# A nanobody against the head-tail adaptor of bacteriophage SPP1

The target is the SPP1 head-tail adaptor: MLVQLLFSIFIKIIKTKQIMAKKTFKDTDGTSFQDVVITTSVANLTKIFGEPDNNNTGEDKVNFVWDMETDEGNVFTIYDWKVGRPLDLDEPVEWHIGARSRSIASDASYEILRELGNLFD

The starting nanobody, numbered sequentially along its chain, is: QVQLVESGGGLVQAGGSLRLSCAASRSGVSLILMGWYRQAPGKQRELVADITSDGRTNYADSVKGRFTIARDNAKNTAYLQMNSLKPEDTAVYYCNARRDSPPYSRLWGQGTQVTVSS

Folding the sequences together gives this model.
């Protein structure tokens, strides 16, 4: 009983701290695609993380980019790659995860998927 | 390794002008985007203006018609001409750039204080 209560409080504290991926103003130079992708819409990512950068013209290699950091403060990027057209905000898109290592990109993908799951609660 | 070196800030009277400069530490690096964000005390950092390597510009509504961004691709240098300055333009101005390779990674300058007195 007391141990289970303390564990439940501990889990609630971790969840309430909501140490999650967030937009960053740290440098993201030195990141690269790490063979990690997440499929979702611009609208969903915007609800979770706020507005992306860049213009949705289809004229650039990237329509949207989010500059991000994990809950541990490691930088990563979320971007579409060479779609060649403007994105519909509600269509599913395969987002590339740029990071300085595959381990960081895997952590980032877990945090993104967790937030996507929370969005639909 | 590329760094952004900023200059041109300072104190100016309302209605005055300032010109900010931002130069990459290397001239051979491809910077697809250069521009400025600003952050006033107690506020979040916001876009001011940016310019692509092919000359497409974007401005925040609050600065349209007063600020002009330009770049010299040969020098990897951007310039922000700020005219008709208002006290609400007071902020730290941060130069930033995005590299083409690796795709769309971002670099920040150290920030330059701009103070507009009434």
């Amino acid at each position: 009983m007391l141990v289970q209560l303390l564990f439940s409080i501990f889990i609630k504290i971790i969840k309430t701290k909501q140490i999650m991926a967030k937009k960053t103003f740290k440098d993201t130079d030195g990141t690269s695609f790490q063979d990690v992708v997440i499929t979702t819409s611009v609208a969903n990512l915007t609800k979770i993380f706020g507005e992306p950068d860049n213009n949705n013209t289809g004229e650039d290699k990237v329509n949207f980019v989010w500059d991000m950091e994990t809950d541990e403060g490691n930088v990563f990027t979320i971007y579409d790659w060479k779609v060649g057209r403007p994105l519909d905000l509600d269509e599913p898109v395969e987002w590339h995860i740029g990071a300085r290592s595959r381990s960081i990109a895997s952590d980032a993908s877990y945090e993104i998927l967790r937030e996507l799951g929370n969005l639909f609660d | 390794q590329v760094q952004l070196v900023e200059s041109g800030g300072g104190l100016v009277q309302a209605g005055g002008s300032l010109r900010l400069s931002c130069a990459a530490s290397r001239s051979g690096v491809s910077l697809i985007l250069m521009g400025w964000y600003r952050q006033a005390p107690g506020k979040q950092r916001e876009l001011v203006a940016d310019i692509t390597s092919d000359g497409r510009t974007n401005y925040a509504d609050s600065v349209k018609g007063r600020f002009t961004i330009a770049r010299d691709n040969a020098k990897n240098t951007a310039y922000l001409q700020m005219n008709s300055l208002k006290p609400e333009d007071t902020a730290v101005y941060y130069c930033n750039a995005r590299r083409d390779s690796p795709p769309y990674s971002r670099l920040w300058g150290q920030g330059t204080q701009v103070t507009v007195s009434s």

All structures and changes in binding here are computed predictions, unconfirmed by measurement.

## The CDR3 loop

Binder Pro102 rests on target Thr31, while Arg106 hydrogen-bonds to the backbone of target Thr28 and Asp29 and forms salt bridges with Asp53 and Asp67. Is P102M+R106N harmful or helpful to the complex?

Very harmful, by prediction. The candidate has no reliable docked position, so the starting design remains the template, the best design so far. Asparagine is short and neutral, and probably cannot replace arginine against the aspartates.

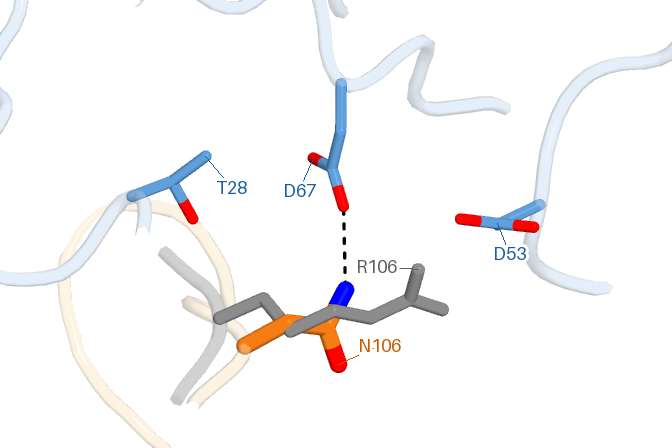
R106N beside target Thr28, Asp53 and Asp67, with the old side chain gray, the new one orange and target residues blue. These views use one predicted model apiece and draw its polar contacts as dashes; a bond that most other predictions lack is treated as absent in the text.

Binder Arg98 shares target Asp53 and Asp67 with Arg106 and lies against Val65; Leu107 leans on target Asp29. Is R98S+R106N+L107N better, worse or the same for binding?

Far worse in the prediction, with no trustworthy placement. Removing both positive charges likely leaves this acidic patch without a partner.

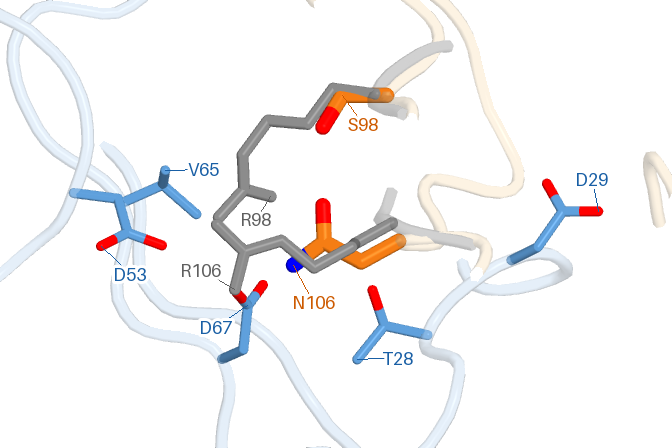
R106N and R98S, overlaid on the template's pose, with target Asp53, Val65 and Asp67.

Between binder Pro102, on target Thr31, and the salt-bridging Arg106, Tyr104 contacts target Lys61 and Val62 and Ser105 hydrogen-bonds to Asp29. How does P102K+Y104F+S105I+R106T alter recognition?

Predicted recognition worsens sharply, and the binder's position is uncertain. Lys102 preserves the loop's net charge, which suggests that net charge alone is not enough.

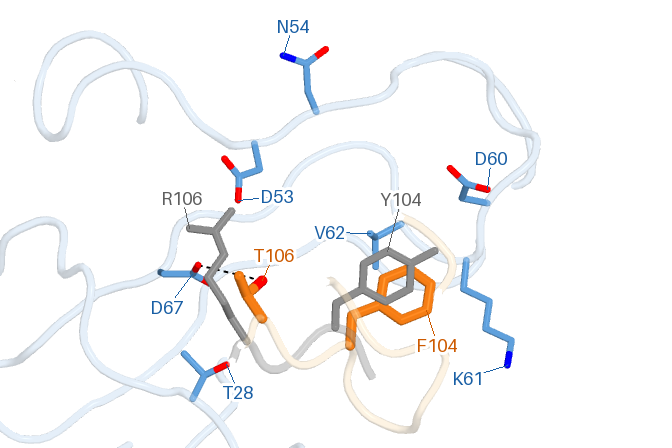
R106T and Y104F near target Asp53, Lys61, Val62 and Asp67.

Binder Arg98 pairs with target Asp53 and Asp67, Arg99 and Leu107 meet Asp29, and Pro103 sits on Trp81. Is R98Y+R99K+P103I+L107F a poorer binder than the template?

Yes, it is predicted to be much poorer, with no dependable complex. Tyrosine cannot form salt bridges, a plausible cause, though the other mutations may contribute.

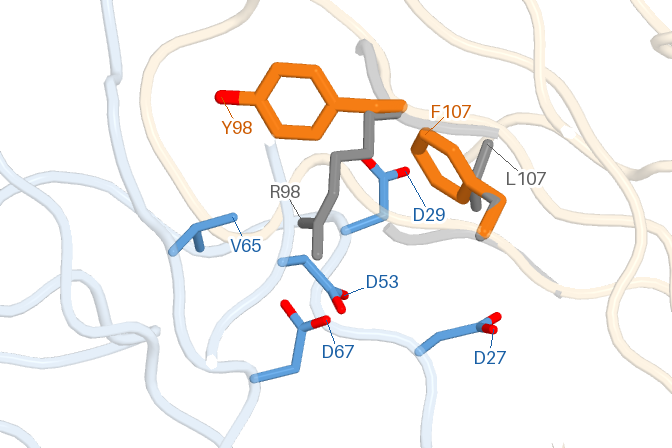
R98Y and L107F, overlaid on the template's pose, with target Asp29, Asp53 and Asp67.

Does R98N+P103I+Y104N, which replaces the binder's contacts with target Asp53 and Asp67, Trp81, and Lys61 and Val62 respectively, reduce affinity?

Yes, predicted affinity falls steeply and the docking is unresolved. Losing a charge and an aromatic ring probably costs both electrostatic attraction and packing.

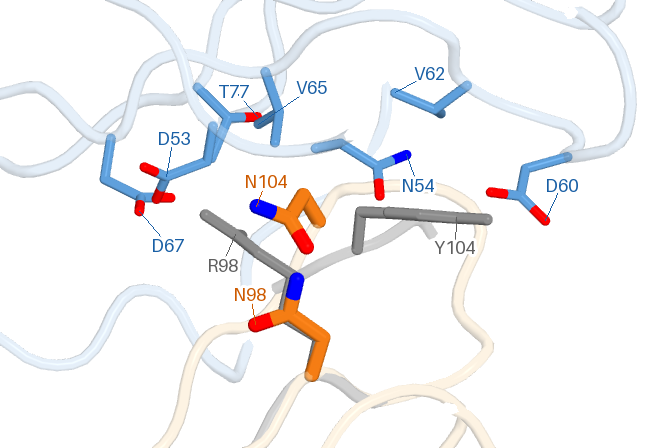
Y104N and R98N, overlaid on the template's pose, with target Asp53, Val62 and Asp67.

Is R98K+P102L+Y104F harmful or helpful, given that binder Arg98 bridges target Asp53 and Asp67, Pro102 touches Thr31, and Tyr104 meets Lys61 and Val62?

Strongly harmful in the model. Lys98 keeps Asp53 but loses Asp67 and Val65, Leu102 reaches Trp81, and Phe104 lies on Asp60 and Val62. Binder Tyr37 also leaves target Phe25, and Arg56 loses its salt bridge to Asp60. Lysine's compact amino group may be unable to span the aspartates as arginine's broad guanidinium does.

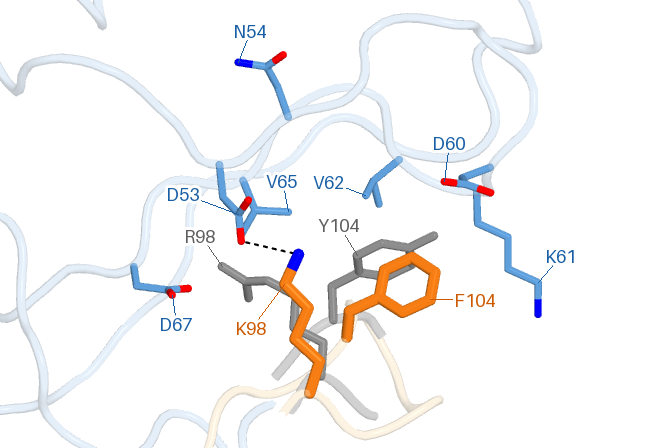
Y104F and R98K with target Asp53, Asp60, Val62 and Asp67.

## Around target Asp60 and Lys61

Binder Thr52, in CDR2, has no stable contact, and Asp100 only grazes target Lys61. Is T52F+D100E better, worse or the same for binding?

Better, as computed, and it becomes the template. Glu100 forms a salt bridge with Lys61, presumably thanks to its extra methylene. Phe52 brushes target Asn54 and Asp60, and Pro102 gains Ser32. The gain cannot be assigned to either mutation alone.

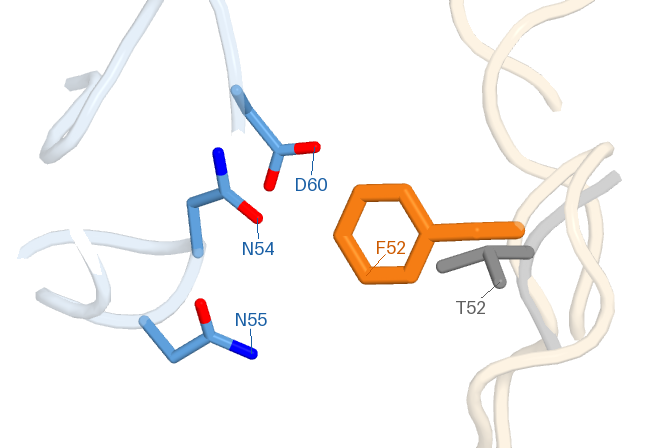
T52F near target Asn54, Asn55 and Asp60.

Binder Pro102 now rests on target Thr31 and Ser32, Pro103 on Tyr79 and Trp81, and Tyr104 on Val62. How does P102Y+P103V+Y104I alter recognition?

Predicted recognition worsens. Ile104 fits against target Val62, Val65, Tyr79 and Trp81, but Tyr102 only skims Lys61 and Trp81, and Val103 moves to Ser32. Binder Arg106 loses its backbone bond to Asp29, so the reshaped loop may give up more than it gains.

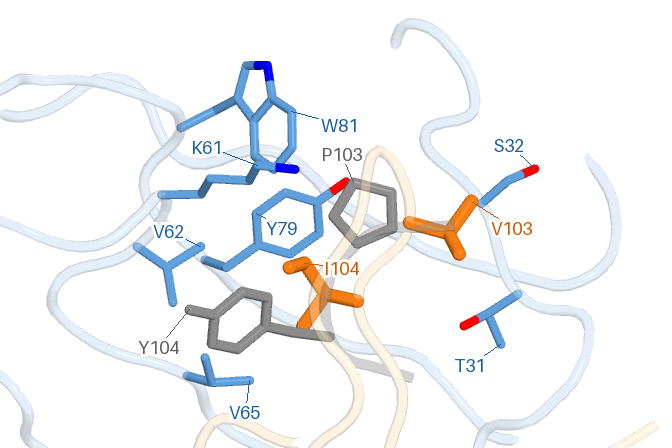
Y104I and P103V with target Ser32, Val62, Tyr79 and Trp81.

## The aspartates facing CDR3

Binder Arg99 pairs with target Asp29, and Arg106 holds Asp53, Asp67 and the backbone of Thr28 and Asp29. Is R99T+R106K a poorer binder than the template?

Yes, far poorer by prediction. Lys106 retains the arginine's contacts, but Thr99 makes no lasting contact, and binder Ser105 trades its hydrogen bond to Asp29 for bonds to Thr28 and Thr31. Neglect of Asp29 is the likelier cause, although lysine may also hold its partners less well.

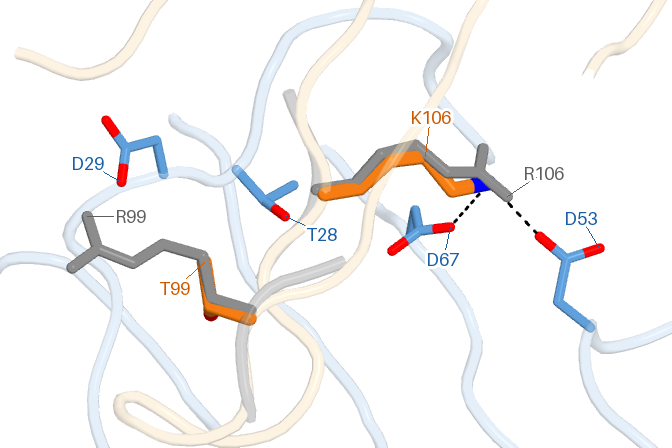
R106K and R99T with target Thr28, Asp29, Asp53 and Asp67.

Does R98K+R99K+Y104N reduce affinity, where binder Arg98 engages target Asp53, Asp67 and Val65, Arg99 engages Asp29, and Tyr104 touches Val62?

Yes, computed affinity drops greatly, and no convincing arrangement emerges. The charges are preserved, so arginine's shape, the ring at 104 or both probably matter.

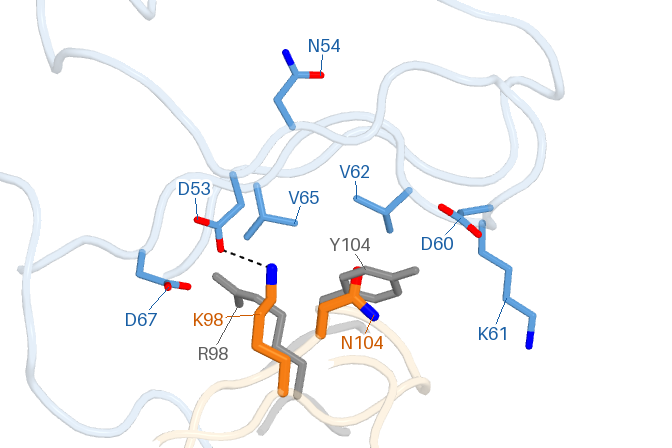
Y104N and R98K, overlaid on the template's pose, with target Asp53, Val62 and Asp67.

## The tip of CDR3 and its neighbours

Binder Ile32 has no consistent contact, Pro102 lies on target Thr31 and Ser32, Pro103 on Tyr79 and Trp81, and Ser105 bonds to Asp29. Is I32L+P102Q+P103G+S105G harmful or helpful?

Helpful, by prediction, and these mutations are carried forward. Gln102 lies against target Phe33 and Trp81 and hydrogen-bonds to Tyr79 and His96. The Gly103 backbone bonds to Thr31, Thr77 and Tyr79, while Gly105 makes only glancing contacts and Leu32 stays clear.

Added flexibility may let the loop settle closer. The gain comes even though binder Glu100 exchanges its Lys61 salt bridge for a bond to that residue's backbone and approaches the like-charged Asp60.

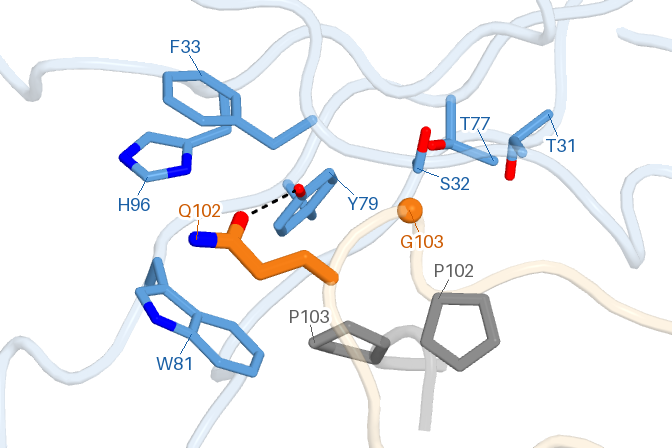
P102Q and P103G, with the old binder overlaid on the new pose, near target Thr31, Phe33, Tyr79, Trp81 and His96.

Binder Leu33 has no firm contact, Phe52 grazes target Asp60, and Gln102 and Gly103 hydrogen-bond around target Tyr79. Is L33E+F52L+Q102R+G103P better, worse or the same?

Predicted binding is far worse. Glu33 puts a negative charge near target Asp53. Leu52 touches Asn55, Arg102 keeps only Trp81, and Pro103 meets Ser32 without glycine's hydrogen bonds. Binder Tyr37 swaps its Asp53 bond for Phe25 packing, and Arg56 loses salt bridges to Glu59 and Asp60. Repulsion and lost polar contacts probably combine.

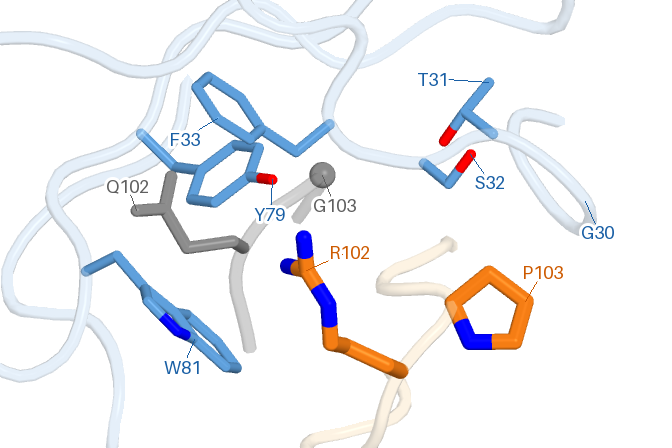
G103P and Q102R, with the old binder overlaid on the new pose, near target Ser32, Tyr79 and Trp81.

Binder Arg98 still bridges target Asp53 and Asp67, while Glu100 contacts Lys61 close to Asp60. How does R98Y+E100Q alter recognition?

Modelled recognition worsens severely, leaving no credible pose. Any relief of repulsion at position 100 seems too small to offset losing the arginine.

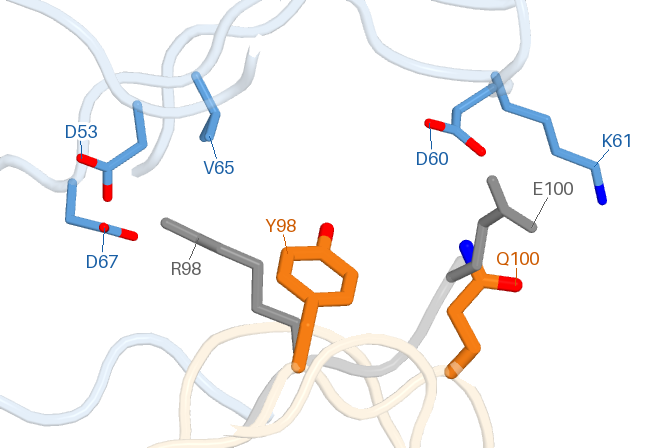
R98Y and E100Q, overlaid on the template's pose, with target Asp53, Asp60, Lys61 and Asp67.

Binder Asp54 makes no regular contact, Gly103 bonds to target Thr31, Thr77 and Tyr79, and Tyr104 bonds to Asn54 while lying on Val62, Val65 and Tyr79. Is D54S+G103P+Y104W a poorer binder?

No, it is predicted to be better and becomes the template. The pose shifts: Trp104 nestles against target Tyr79 and Trp81 and hydrogen-bonds to the Thr31 backbone and Thr77, while Pro103 covers Lys61, Val62 and Trp81. Binder Leu32 gains Asp60, Asn58 gains Asn54, and Tyr37 moves from Asp53 to Phe25, though Arg56 loses its salt bridges.

The large indole likely suits this aromatic patch. Ser54 stays out of contact but removes a negative charge facing an acidic target. G103P also appeared in a much poorer candidate, so its effect probably depends on its neighbours.

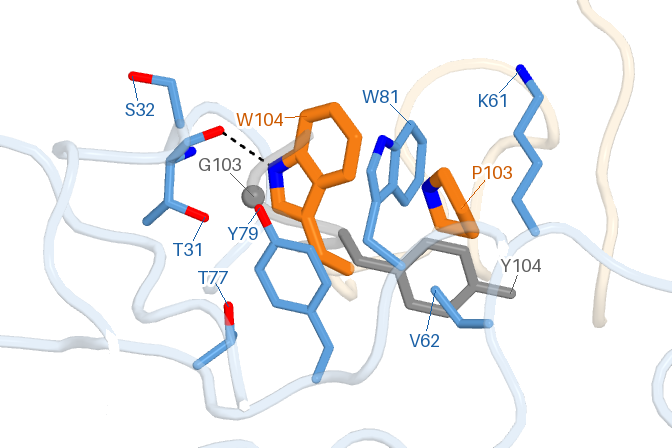
Y104W and G103P with target Thr31, Val62, Thr77, Tyr79 and Trp81.

## Where CDR1, CDR2 and CDR3 meet the target

Binder Phe52 and Arg56 contact target Asn55, Arg56 also touches Thr57, Arg98 holds Asp53 and Asp67, and Pro103 covers Lys61, Val62 and Trp81. Does F52D+R56S+R98W+P103N reduce affinity?

Yes, expected affinity falls a long way, and the binder cannot be placed with confidence. Removing two arginines and adding an aspartate probably makes it a poor match for this acidic surface.

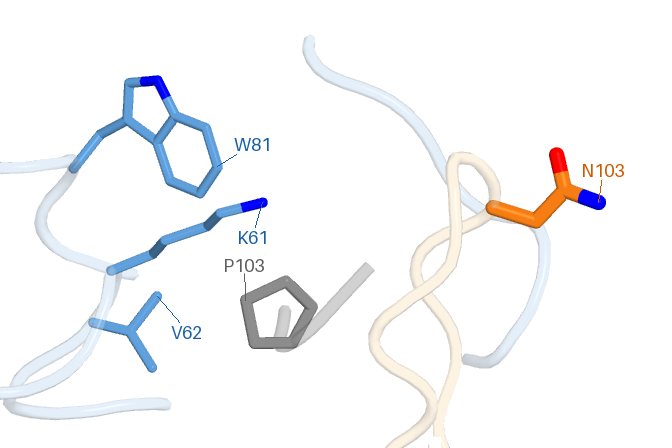
P103N, overlaid on the template's pose, with target Lys61, Val62 and Trp81.

Binder Leu32 touches target Asp60, Ser54 is free, Glu100 sits near Asp60, and Trp104 engages Thr31, Thr77, Tyr79 and Trp81. Is L32I+S54N+E100D+W104Y harmful or helpful?

Harmful, by prediction, so the template stands. Tyr104 contacts target Val62, Val65, Tyr79 and Trp81 but lacks tryptophan's hydrogen bonds. Ile32 keeps Asp60, Asn54 barely reaches the target, and Asp100 disengages. Binder Gln102 regains Phe33 and Tyr79, but Pro103 loses Val62 and Trp81, and Asn58 loses its bond to target Asn54. A looser fit at the loop tip is a plausible cause.

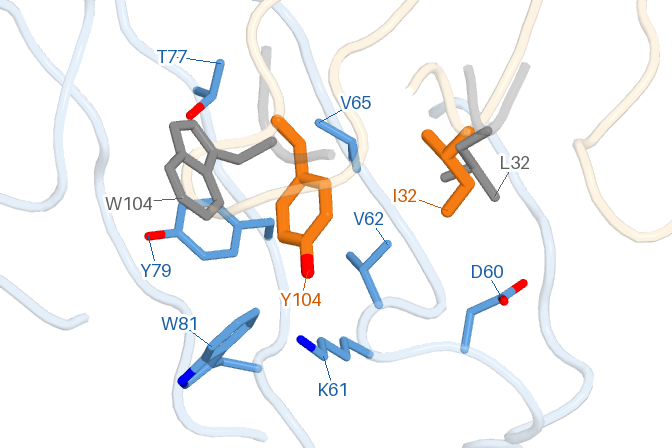
W104Y and L32I with target Asp60, Val62, Thr77, Tyr79 and Trp81.

## What does this target want from a binder?

The best design carries I32L+T52F+D54S+D100E+P102Q+Y104W+S105G and is predicted to bind far better than the start, with a confidently modelled interface.

Its sequence is: QVQLVESGGGLVQAGGSLRLSCAASRSGVSLLLMGWYRQAPGKQRELVADIFSSGRTNYADSVKGRFTIARDNAKNTAYLQMNSLKPEDTAVYYCNARRESQPWGRLWGQGTQVTVSS

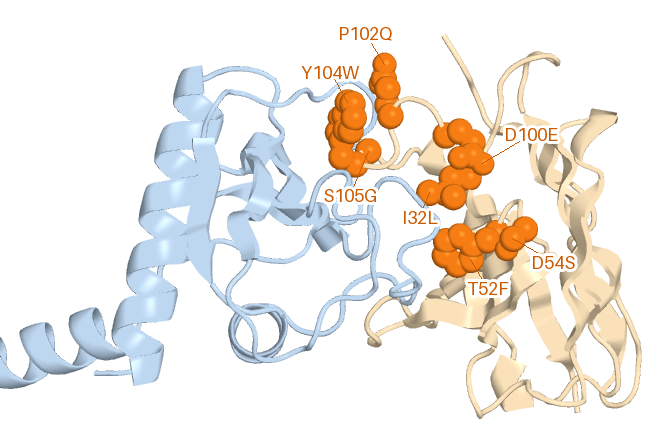
The final complex, with the target pale blue, the binder pale orange and side chains that differ from the start as orange spheres.

The predictions favor arginines at binder positions 98 and 106, facing target Asp53 and Asp67, and at 99, facing Asp29. Every candidate that replaces one fares far worse, even with lysine, although none is changed alone.

They also favor keeping the binder's grip on the target loop from Phe25 to Asp29. Tyr37, Arg45 and Trp108 press on Phe25, Leu107 touches Asp29, and Arg106 and Trp108 supply hydrogen bonds involving the backbone.

At the CDR3 tip, the favored combination is Pro103 with a large, hydrogen-bonding aromatic, Trp104, against target Val62, Tyr79 and Trp81. Around it, binder Leu32 rests on target Asp60, Phe52 and Arg56 meet Asn55, and Asn58 bonds to Asn54.

The predictions argue against removing the CDR3 arginines, placing an acid near target Asp53, or adding hydrophobic packing at the expense of the loop's backbone hydrogen bonds.